Q: The target is the molybdopterin synthase sulfur carrier subunit from Arcobacteraceae, and the binder is a 67-residue minibinder.
Target sequence: MAKVYIPRTLRLFTNGDFEIILGGEKISDVVSNLVGKYQDLENYIFTNEGRLKSFVNIYLNEEDIKRLDNLETKVYDDDKILLVPSITD
Starting binder sequence: PSEELRKQMEEAMKKLEEYLEKNPGNPNSDRVLLAREALALGQKYIDSDDAETIFGIMKKVLEVIQQ

Folding the sequences together gives this model.
Amino acid sequence: MAKVYIPRTLRLFTNGDFEIILGGEKISDVVSNLVGKYQDLENYIFTNEGRLKSFVNIYLNEEDIKRLDNLETKVYDDDKILLVPSITD
Amino acid sequence: PSEELRKQMEEAMKKLEEYLEKNPGNPNSDRVLLAREALALGQKYIDSDDAETIFGIMKKVLEVIQQ
């Protein structure tokens, strides 16, 4: 299972949890499981069409998933997934 | 964003700025970091399709940092 790290502003919707262990074969599966555990997150990280909001970035093992396969990027045991707000750029 | 949403977001950003001015202490405190992140999101996304979502986050942050 992978470790998912929650940014400070979104911890308001995970009851303060900052590290969550979740399963999934790819990034989209893991993020869907995150929302399944913390339903209040759904409207803050997903569009109505099921895509990530533009201010939500995802890193897999310190690599931006945009440089990998985006939501189809494969996830393996002990992977580290960071949800990061896109503030600087 | 609507004129009303923009006005509300500008008011929220002003409140976040005032909080940060009054609380210059440890920049690593949870409330200071939370306020800084919320302010930065408002500043970056006020003119975006995500503005309403960002406003929701800003309101929740203000609830937490205000007693």
The structures of the complexes are computed, and so are the verdicts on binding; none of it is measured. The starting binder is the first incumbent. Can you tell me whether swapping L to E at position 34 and D to N at position 50 improves or worsens predicted binding to the target?

A: Worsens it, by a large predicted margin, so the incumbent stays. In the incumbent, the binder's L34, on helix 2, packs against R8, T9 and L12 of the target. D50, at helix 3, packs on K53 and F55 and hydrogen-bonds to S54, both backbone and side chain. With both swaps in, the model can't place either new residue reliably. Both swaps change charge: one adds a negative charge where a greasy side chain sat, the other removes one near K53. That may be the trouble, but the pair doesn't say which matters more.

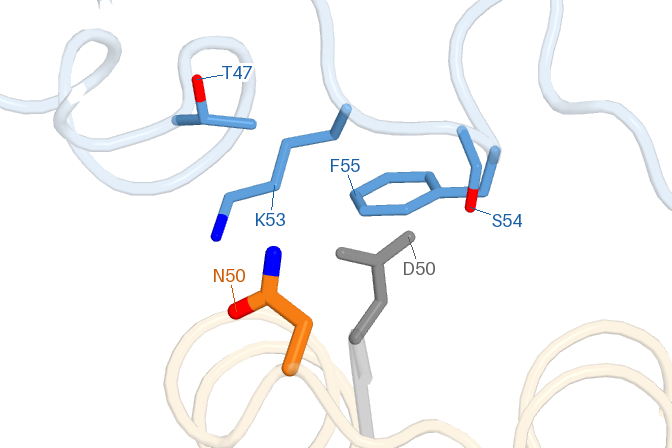
Close-up of D to N at position 50, laid onto the earlier design's pose, with the old side chain gray, the new one orange and target residues T47, K53, S54 and F55 blue. These views use one predicted model apiece and draw its polar contacts as dashes; the discussion ignores those that don't recur across predictions.

Q: Does swapping K to H at position 44 and D to K at position 49 improve predicted binding, or is it a liability?

A: Neither; it's predicted to be neutral, and the incumbent stays. K44, on helix 2, reaches S86 with hydrogen bonds to its backbone and side chain, and packs on S86 and I87. H44 instead hydrogen-bonds to the backbone of I87 and packs there. Position 49, in the loop before helix 3, has no steady contact with either residue. Elsewhere, the binder's D50 gains a salt bridge with K53 while Y45 loses a hydrogen bond to S86. Histidine is also polar, which may be why it can stand in for lysine here.

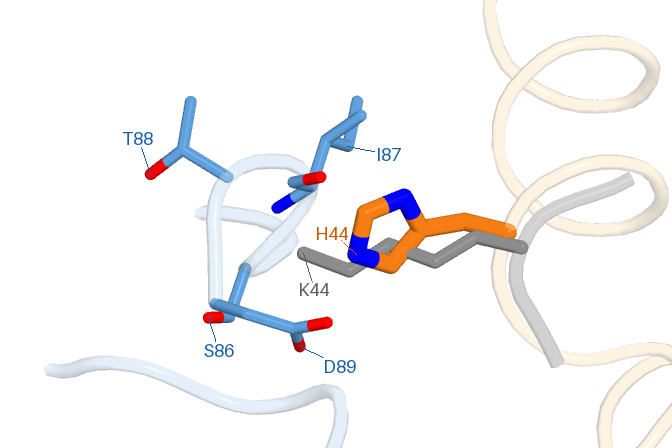
Close-up of K to H at position 44, with target residues S86, I87, T88 and D89.

Q: Does the variant with Y to P at position 45 and D to S at position 50 enhance predicted binding of the binder to the target?

A: No, it's predicted to reduce binding, and the incumbent stays. Y45, on helix 2, packs on F55 and S86 and hydrogen-bonds to S86, backbone and side chain. D50 makes the S54 hydrogen bonds and the K53 and F55 packing described earlier. Neither P45 nor S50 gets a dependable position in the model. Proline tends to disrupt helices and its side chain can't hydrogen-bond, while serine lacks aspartate's charge. Either could plausibly account for the loss, and the design doesn't separate them.

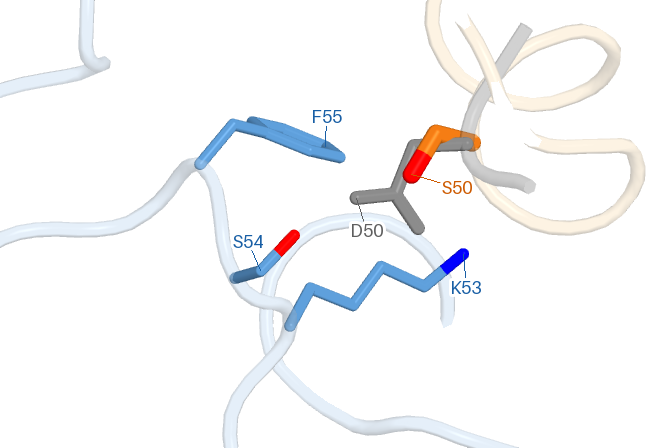
Close-up of D to S at position 50, with target residues K53, S54 and F55.

Q: What does Q to E at position 43 do to the predicted strength of the complex?

A: Nothing notable is predicted, so the incumbent stays. Position 43 is on helix 2, but neither the glutamine nor the glutamate makes a steady contact with the target. With nothing gained or lost at the interface, a flat result is unsurprising.

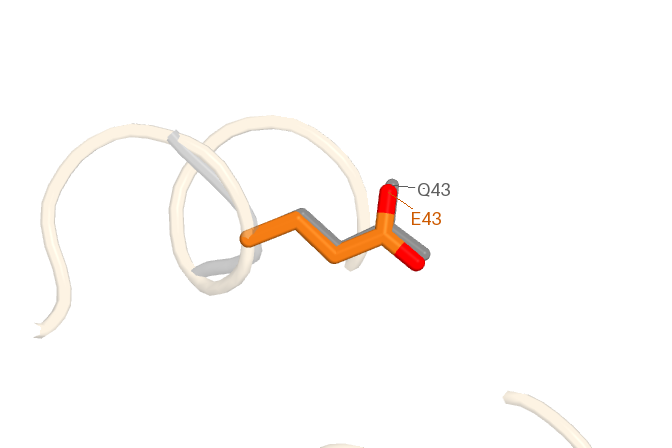
Close-up of Q to E at position 43, where no target residue is close enough to be drawn.

Q: If K to T at position 44 and I to E at position 54 went into the binder, would the complex with the target be predicted more or less stable?

A: Much less stable, by prediction, and the incumbent stays. K44 holds S86 through hydrogen bonds and packs on S86 and I87. I54, on helix 3, packs on the target's F55. The model gives no trustworthy placement for T44 or E54. Glutamate puts a charge where a greasy side chain met an aromatic ring, which is a likely cost, though threonine's shorter, uncharged side chain may contribute too.

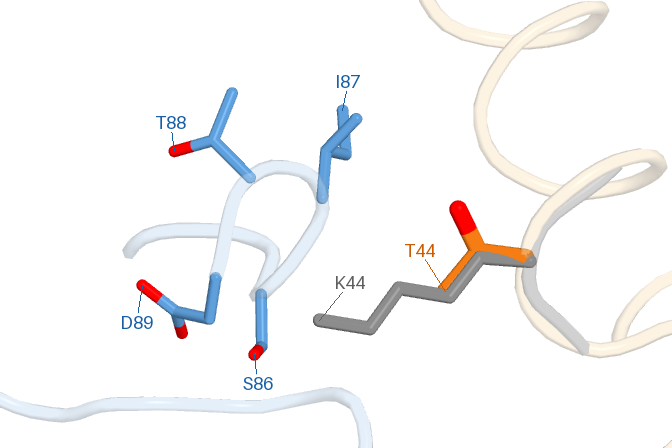
Close-up of K to T at position 44, laid onto the earlier design's pose, with target residues S86, I87, T88 and D89.

Q: Can you tell me whether swapping D to K at position 30 and Y to L at position 45 improves or worsens predicted binding to the target?

A: Worsens it, according to the prediction, and the incumbent stays. D30, on helix 2, forms a salt bridge with the target's R8. Y45 packs on F55 and S86 and hydrogen-bonds to S86. Neither replacement settles convincingly in the model. K30 would set positive against positive at R8, and L45 has no side-chain group to hydrogen-bond with. Both are plausible costs, and they can't be told apart here.

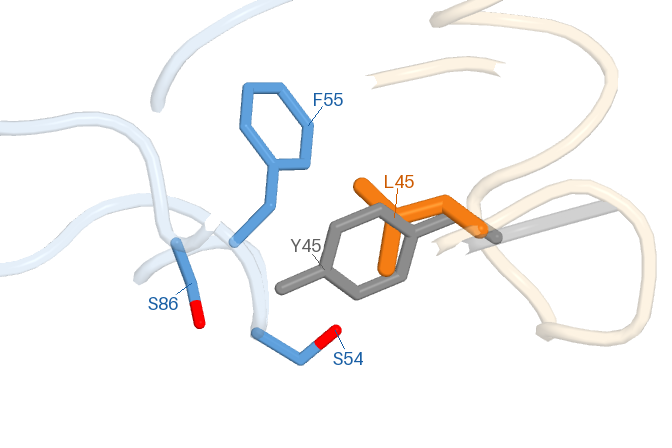
Close-up of Y to L at position 45, with target residues S54, F55 and S86.

Q: Does E to S at position 37 improve predicted binding, or is it a liability?

A: It's a predicted liability, and the incumbent stays. E37, on helix 2, hydrogen-bonds to the backbone of T9 and packs on T9, P85 and I87. S37 has no reliable position in the model. Serine is polar but much shorter and uncharged, so it probably can't replace what glutamate does. As the only swap in the design, it carries the result alone.

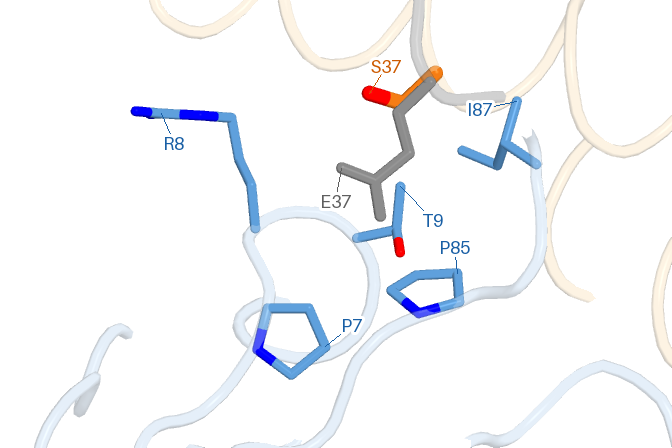
Close-up of E to S at position 37, with target residues P7, R8, T9, P85 and I87.

Q: Does the variant with Y to Q at position 45 enhance predicted binding of the binder to the target?

A: Yes, it's predicted to enhance binding, by a large margin, and it becomes the incumbent. Q45 keeps the packing on F55 and the hydrogen bond to the backbone of S86. It gives up tyrosine's packing on S86 and its hydrogen bond to that residue's side chain. Nearby, K44 loses its hydrogen bonds to S86, while L41 adds packing on T9 and P85. Glutamine is smaller than tyrosine yet still polar, which may suit this spot, but the contacts alone don't explain so large a gain.

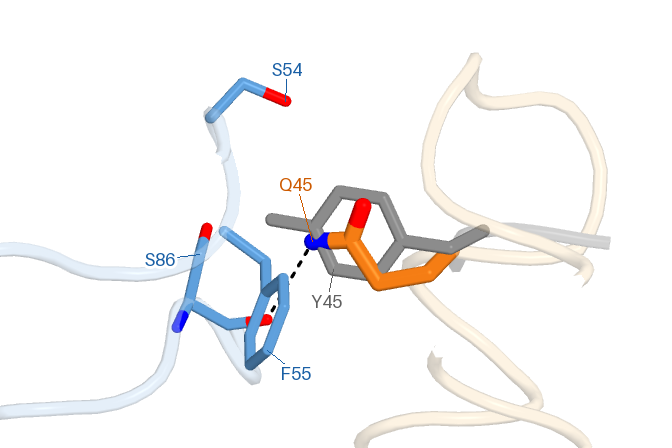
Close-up of Y to Q at position 45, with target residues S54, F55 and S86.

Q: On that new incumbent, what does A to S at position 40 with D to T at position 50 do to the predicted strength of the complex?

A: Weakens it greatly, by prediction, so the Q45 design stays the incumbent. A40, on helix 2, packs on the target's I87. D50 now hydrogen-bonds to the backbone of S54 and F55 and to the side chain of S54, and packs on F55. The model is unsure where S40 and T50 belong. Threonine can hydrogen-bond but has no negative charge, so the loss of charge at 50 is one candidate; the serine may also share the blame.

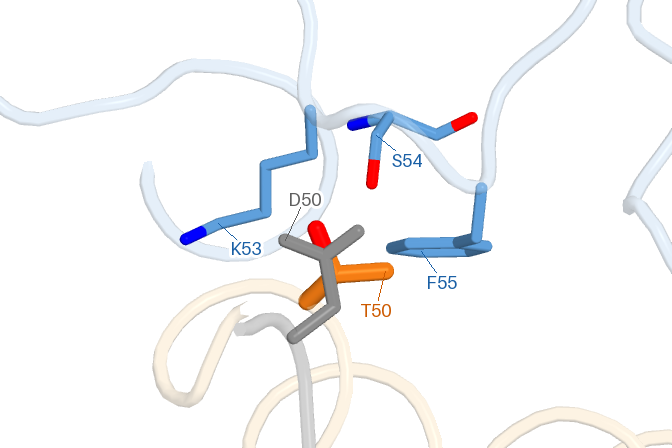
Close-up of D to T at position 50, laid onto the earlier design's pose, with target residues K53, S54 and F55.

Q: If D to M at position 50 and I to L at position 57 went into the binder, would the complex with the target be predicted more or less stable?

A: Far less stable, by prediction, and the incumbent stays. D50 has the same hydrogen bonds to S54 and F55 as before. I57, on helix 3, packs on T9, Y44 and F55. Neither M50 nor L57 is placed with any assurance. Methionine has neither the charge nor the hydrogen bonds of aspartate, so it's a natural suspect. Leucine is as greasy as isoleucine but differently shaped, and its share can't be judged from this pair.

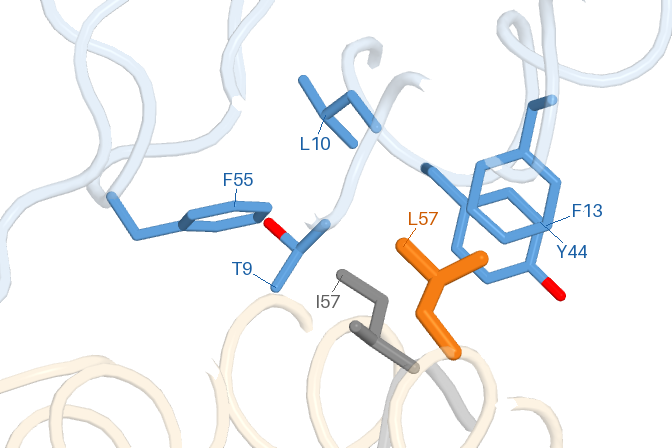
Close-up of I to L at position 57, laid onto the earlier design's pose, with target residues T9, L10, F13, Y44 and F55.

Q: Can you tell me whether swapping A to K at position 38 and L to Y at position 41 improves or worsens predicted binding to the target?

A: Worsens it, and the predicted drop is large; the incumbent stays. Both positions are on helix 2. A38 only grazes T9, while L41 packs on T9, P85 and I87. The model finds no firm place for K38 or Y41. Both newcomers are bulkier than the residues they replace, so crowding is a reasonable guess, with no way to say which swap does more harm.

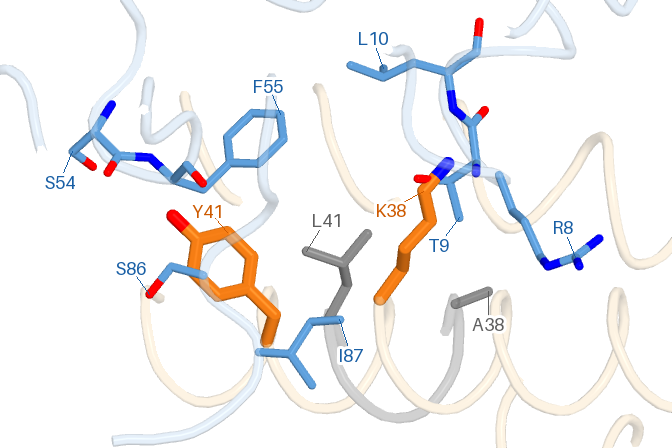
Close-up of A to K at position 38 and L to Y at position 41, laid onto the earlier design's pose, with target residues including R8, T9, F55 and I87.

Q: Does L to F at position 34 improve predicted binding, or is it a liability?

A: It's a serious predicted liability, and the incumbent stays. L34 packs on R8 and T9 in this incumbent. F34 stays greasy, yet the model can't settle its position. Since this is a lone swap, greasiness by itself evidently isn't enough for the prediction; the larger aromatic ring may simply not fit.

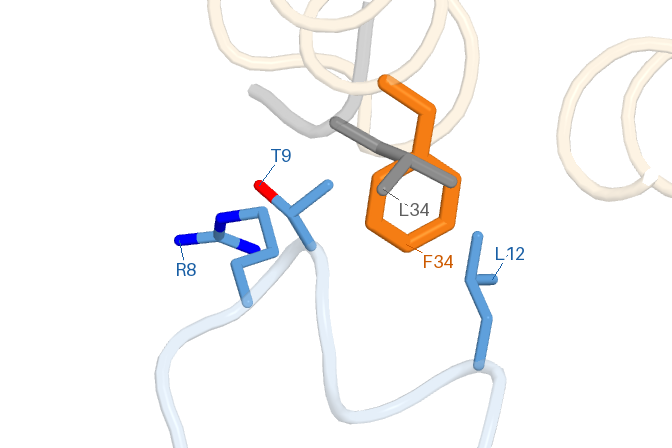
Close-up of L to F at position 34, with target residues R8, T9 and L12.

Q: Does the variant with E to A at position 4 and V to T at position 61 enhance predicted binding of the binder to the target?

A: Yes, it's predicted to enhance binding, and it becomes the incumbent. E4, on helix 1, has no steady target contact, and neither does A4. V61, on helix 3, lightly touches T9 and L12; T61 keeps only the light touch on L12. The gains are elsewhere: L34 and K60 now pack on L12, and I57 on F13. Why these swaps would bring that about isn't clear from the contacts, and the credit can't be divided between them.

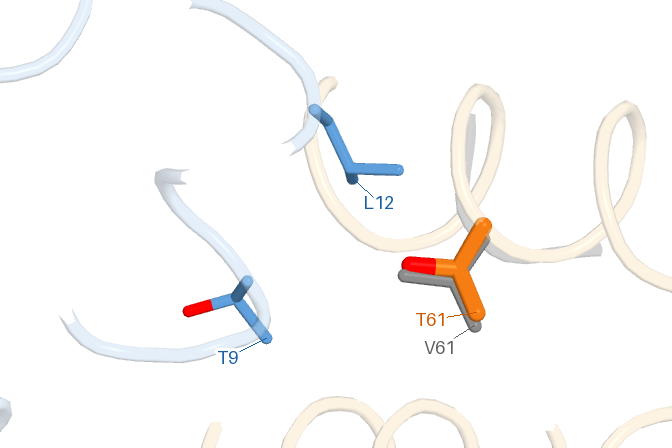
Close-up of V to T at position 61, with target residues T9 and L12.

Q: On this incumbent, what does L to E at position 33 with T to N at position 53 do to the predicted strength of the complex?

A: Weakens it greatly, by prediction, and the incumbent stays. L33, on helix 2, packs on R8. T53, on helix 3, packs on Y44, K53 and F55 and hydrogen-bonds to K53. Neither E33 nor N53 has a credible position. A glutamate might have been expected to attract R8, so charge doesn't explain the result; losing leucine's greasy surface may matter more, but asparagine could be at fault as well.

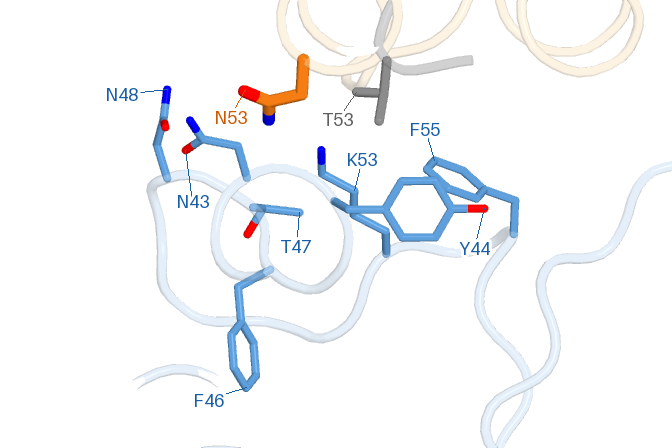
Close-up of T to N at position 53, with target residues including Y44, K53 and F55.

Q: If D to E at position 30 and Q to E at position 43 went into the binder, would the complex with the target be predicted more or less stable?

A: More stable, by prediction, and this design becomes the incumbent. E30 keeps the salt bridge with R8, as its negative charge allows. E43 lightly touches T88, where Q43 had no steady contact. L41 gains packing on F55, while E37 loses its packing on P85. The position 43 swap was neutral alone in the starting binder, which hints that position 30 matters more, but the background has changed since, so that stays a hint.

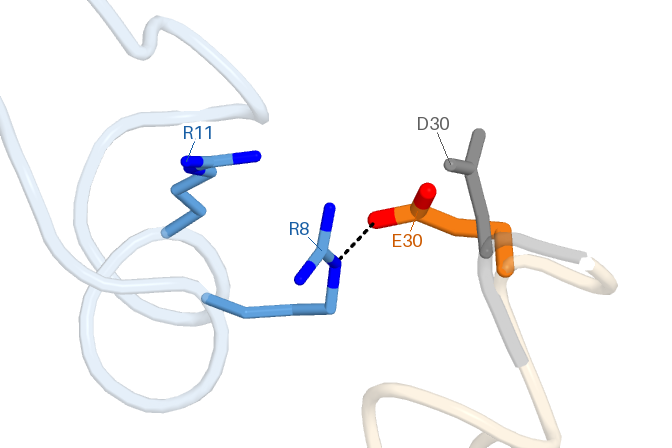
Close-up of D to E at position 30, with target residues R8 and R11.

Q: Can you tell me whether swapping T to A at position 53 and I to V at position 54 improves or worsens predicted binding to the target?

A: Worsens it, by prediction, and the incumbent stays. A53 keeps the packing on F55 but loses Y44, K53 and the hydrogen bond to K53. V54 still packs on F55. Further off, E37 gives up its hydrogen bonds to R8 and T9 for a salt bridge with R8. Alanine has no hydroxyl to hydrogen-bond with, a likely part of the cost, but the valine isn't cleared.

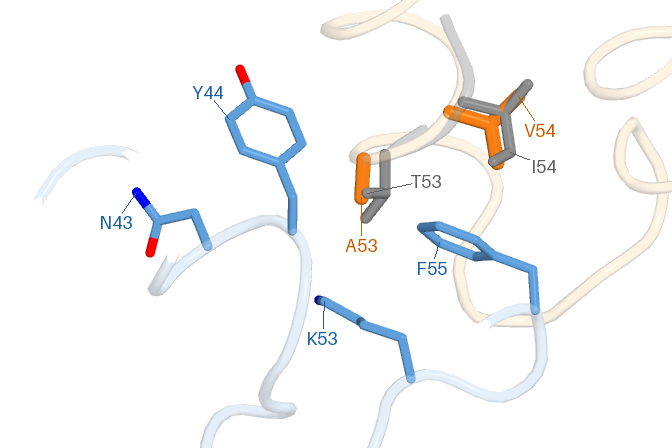
Close-up of T to A at position 53 and I to V at position 54, with target residues N43, Y44, K53 and F55.

Q: Does I to V at position 54, by itself, improve predicted binding, or is it a liability?

A: It's a predicted liability, and a large one, so the incumbent stays. V54 packs on F55 just as I54 does. E37 again trades its hydrogen bonds to R8 and T9 for a salt bridge with R8, and D50 gains one with K53. Valine is slightly smaller, so it may fill the space less well, but the listed contacts don't account for a drop this big. Oddly, it fares worse alone than alongside A53.

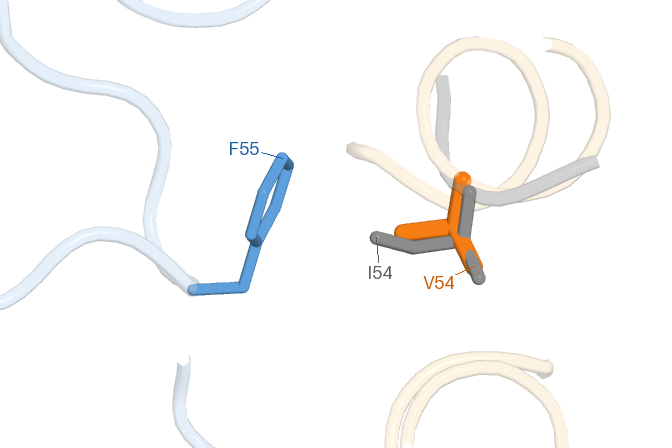
Close-up of I to V at position 54, with target residue F55.

Q: Does the variant with A to S at position 40 alone enhance predicted binding of the binder to the target?

A: No, it's predicted to reduce binding, and the incumbent stays. A40 packs on I87, and its backbone hydrogen-bonds with that of T88. S40 keeps the packing, but the backbone bond no longer appears. L41 loses F55 and E37 loses its hydrogen bond to the backbone of R8, while K44 gains a salt bridge with D89. Serine's added polarity may sit poorly against I87, and the new salt bridge doesn't make up for it.

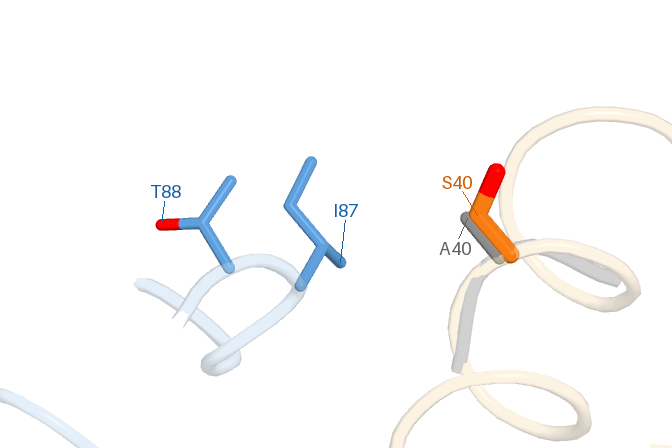
Close-up of A to S at position 40, with target residues I87 and T88.

Q: What does K to Q at position 15 with T to A at position 53 do to the predicted strength of the complex?

A: Weakens it greatly, by prediction, and the incumbent stays. Position 15, on helix 1, has no steady target contact before or after. A53 keeps packing on K53 but loses Y44, F55 and the hydrogen bond to K53. E37 once more swaps its hydrogen bonds to R8 and T9 for a salt bridge with R8. The missing hydroxyl at 53 is the likelier cause, though position 15 can't be excluded.

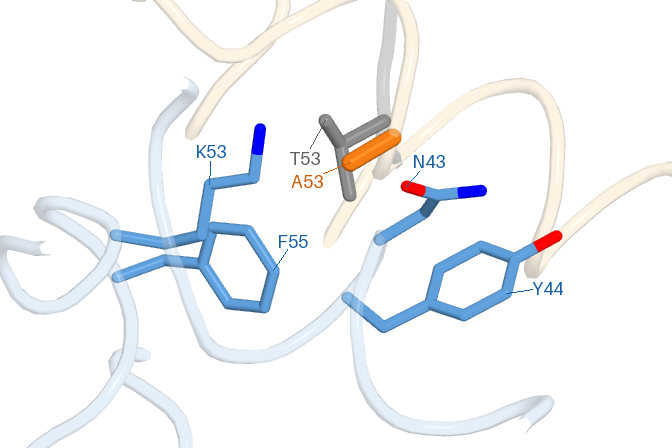
Close-up of T to A at position 53, with target residues N43, Y44, K53 and F55.

Q: Which design ends up best?

A: The one with E30 and E43, which also carries A4, Q45 and T61 from the earlier incumbents. It's predicted to bind far better than the starting binder, though whether it really binds is unknown.
Final binder sequence: PSEALRKQMEEAMKKLEEYLEKNPGNPNSERVLLAREALALGEKQIDSDDAETIFGIMKKTLEVIQQ

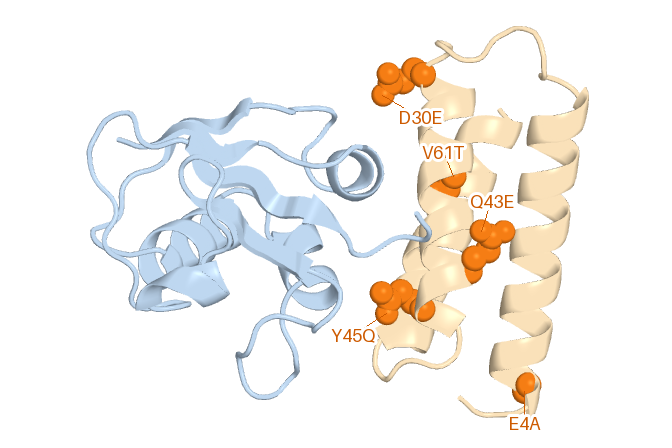
The whole final complex, with the target pale blue, the binder pale orange and the side chains that differ from the start shown as orange spheres.

Q: So what does this target want from a binder?

A: The predictions favor two neighboring helices, each with its own job. On helix 2, position 30 should be negative to pair with R8; the lysine there came in a losing pair. Positions 34 and 41 favor leucine against T9 and its neighbors, and phenylalanine at 34 fails alone. Leucine also looks right at 33, though glutamate was tried only in a pair. Keep glutamate at 37, where serine fails alone, and alanine at 40, where even serine costs something. Position 44 accepts lysine or histidine; threonine is doubtful. At 45, glutamine is the clear favorite, ahead of tyrosine.

On helix 3, keep aspartate at 50 for S54 and F55: asparagine, serine, threonine and methionine all sat in losing designs, though never alone. Keep threonine at 53, with the same caution, and isoleucine at 54, where valine alone is costly. Isoleucine at 57 packs well, and leucine there remains unresolved. K60 packs on L12 and F13 but was never varied.

Avoid charge in the greasy contacts, extra bulk at 34 and probably 41, and the loss of polar groups that hold R8, T9, S54 or S86. And don't trust a contact list alone: some large predicted changes leave the local contacts almost untouched.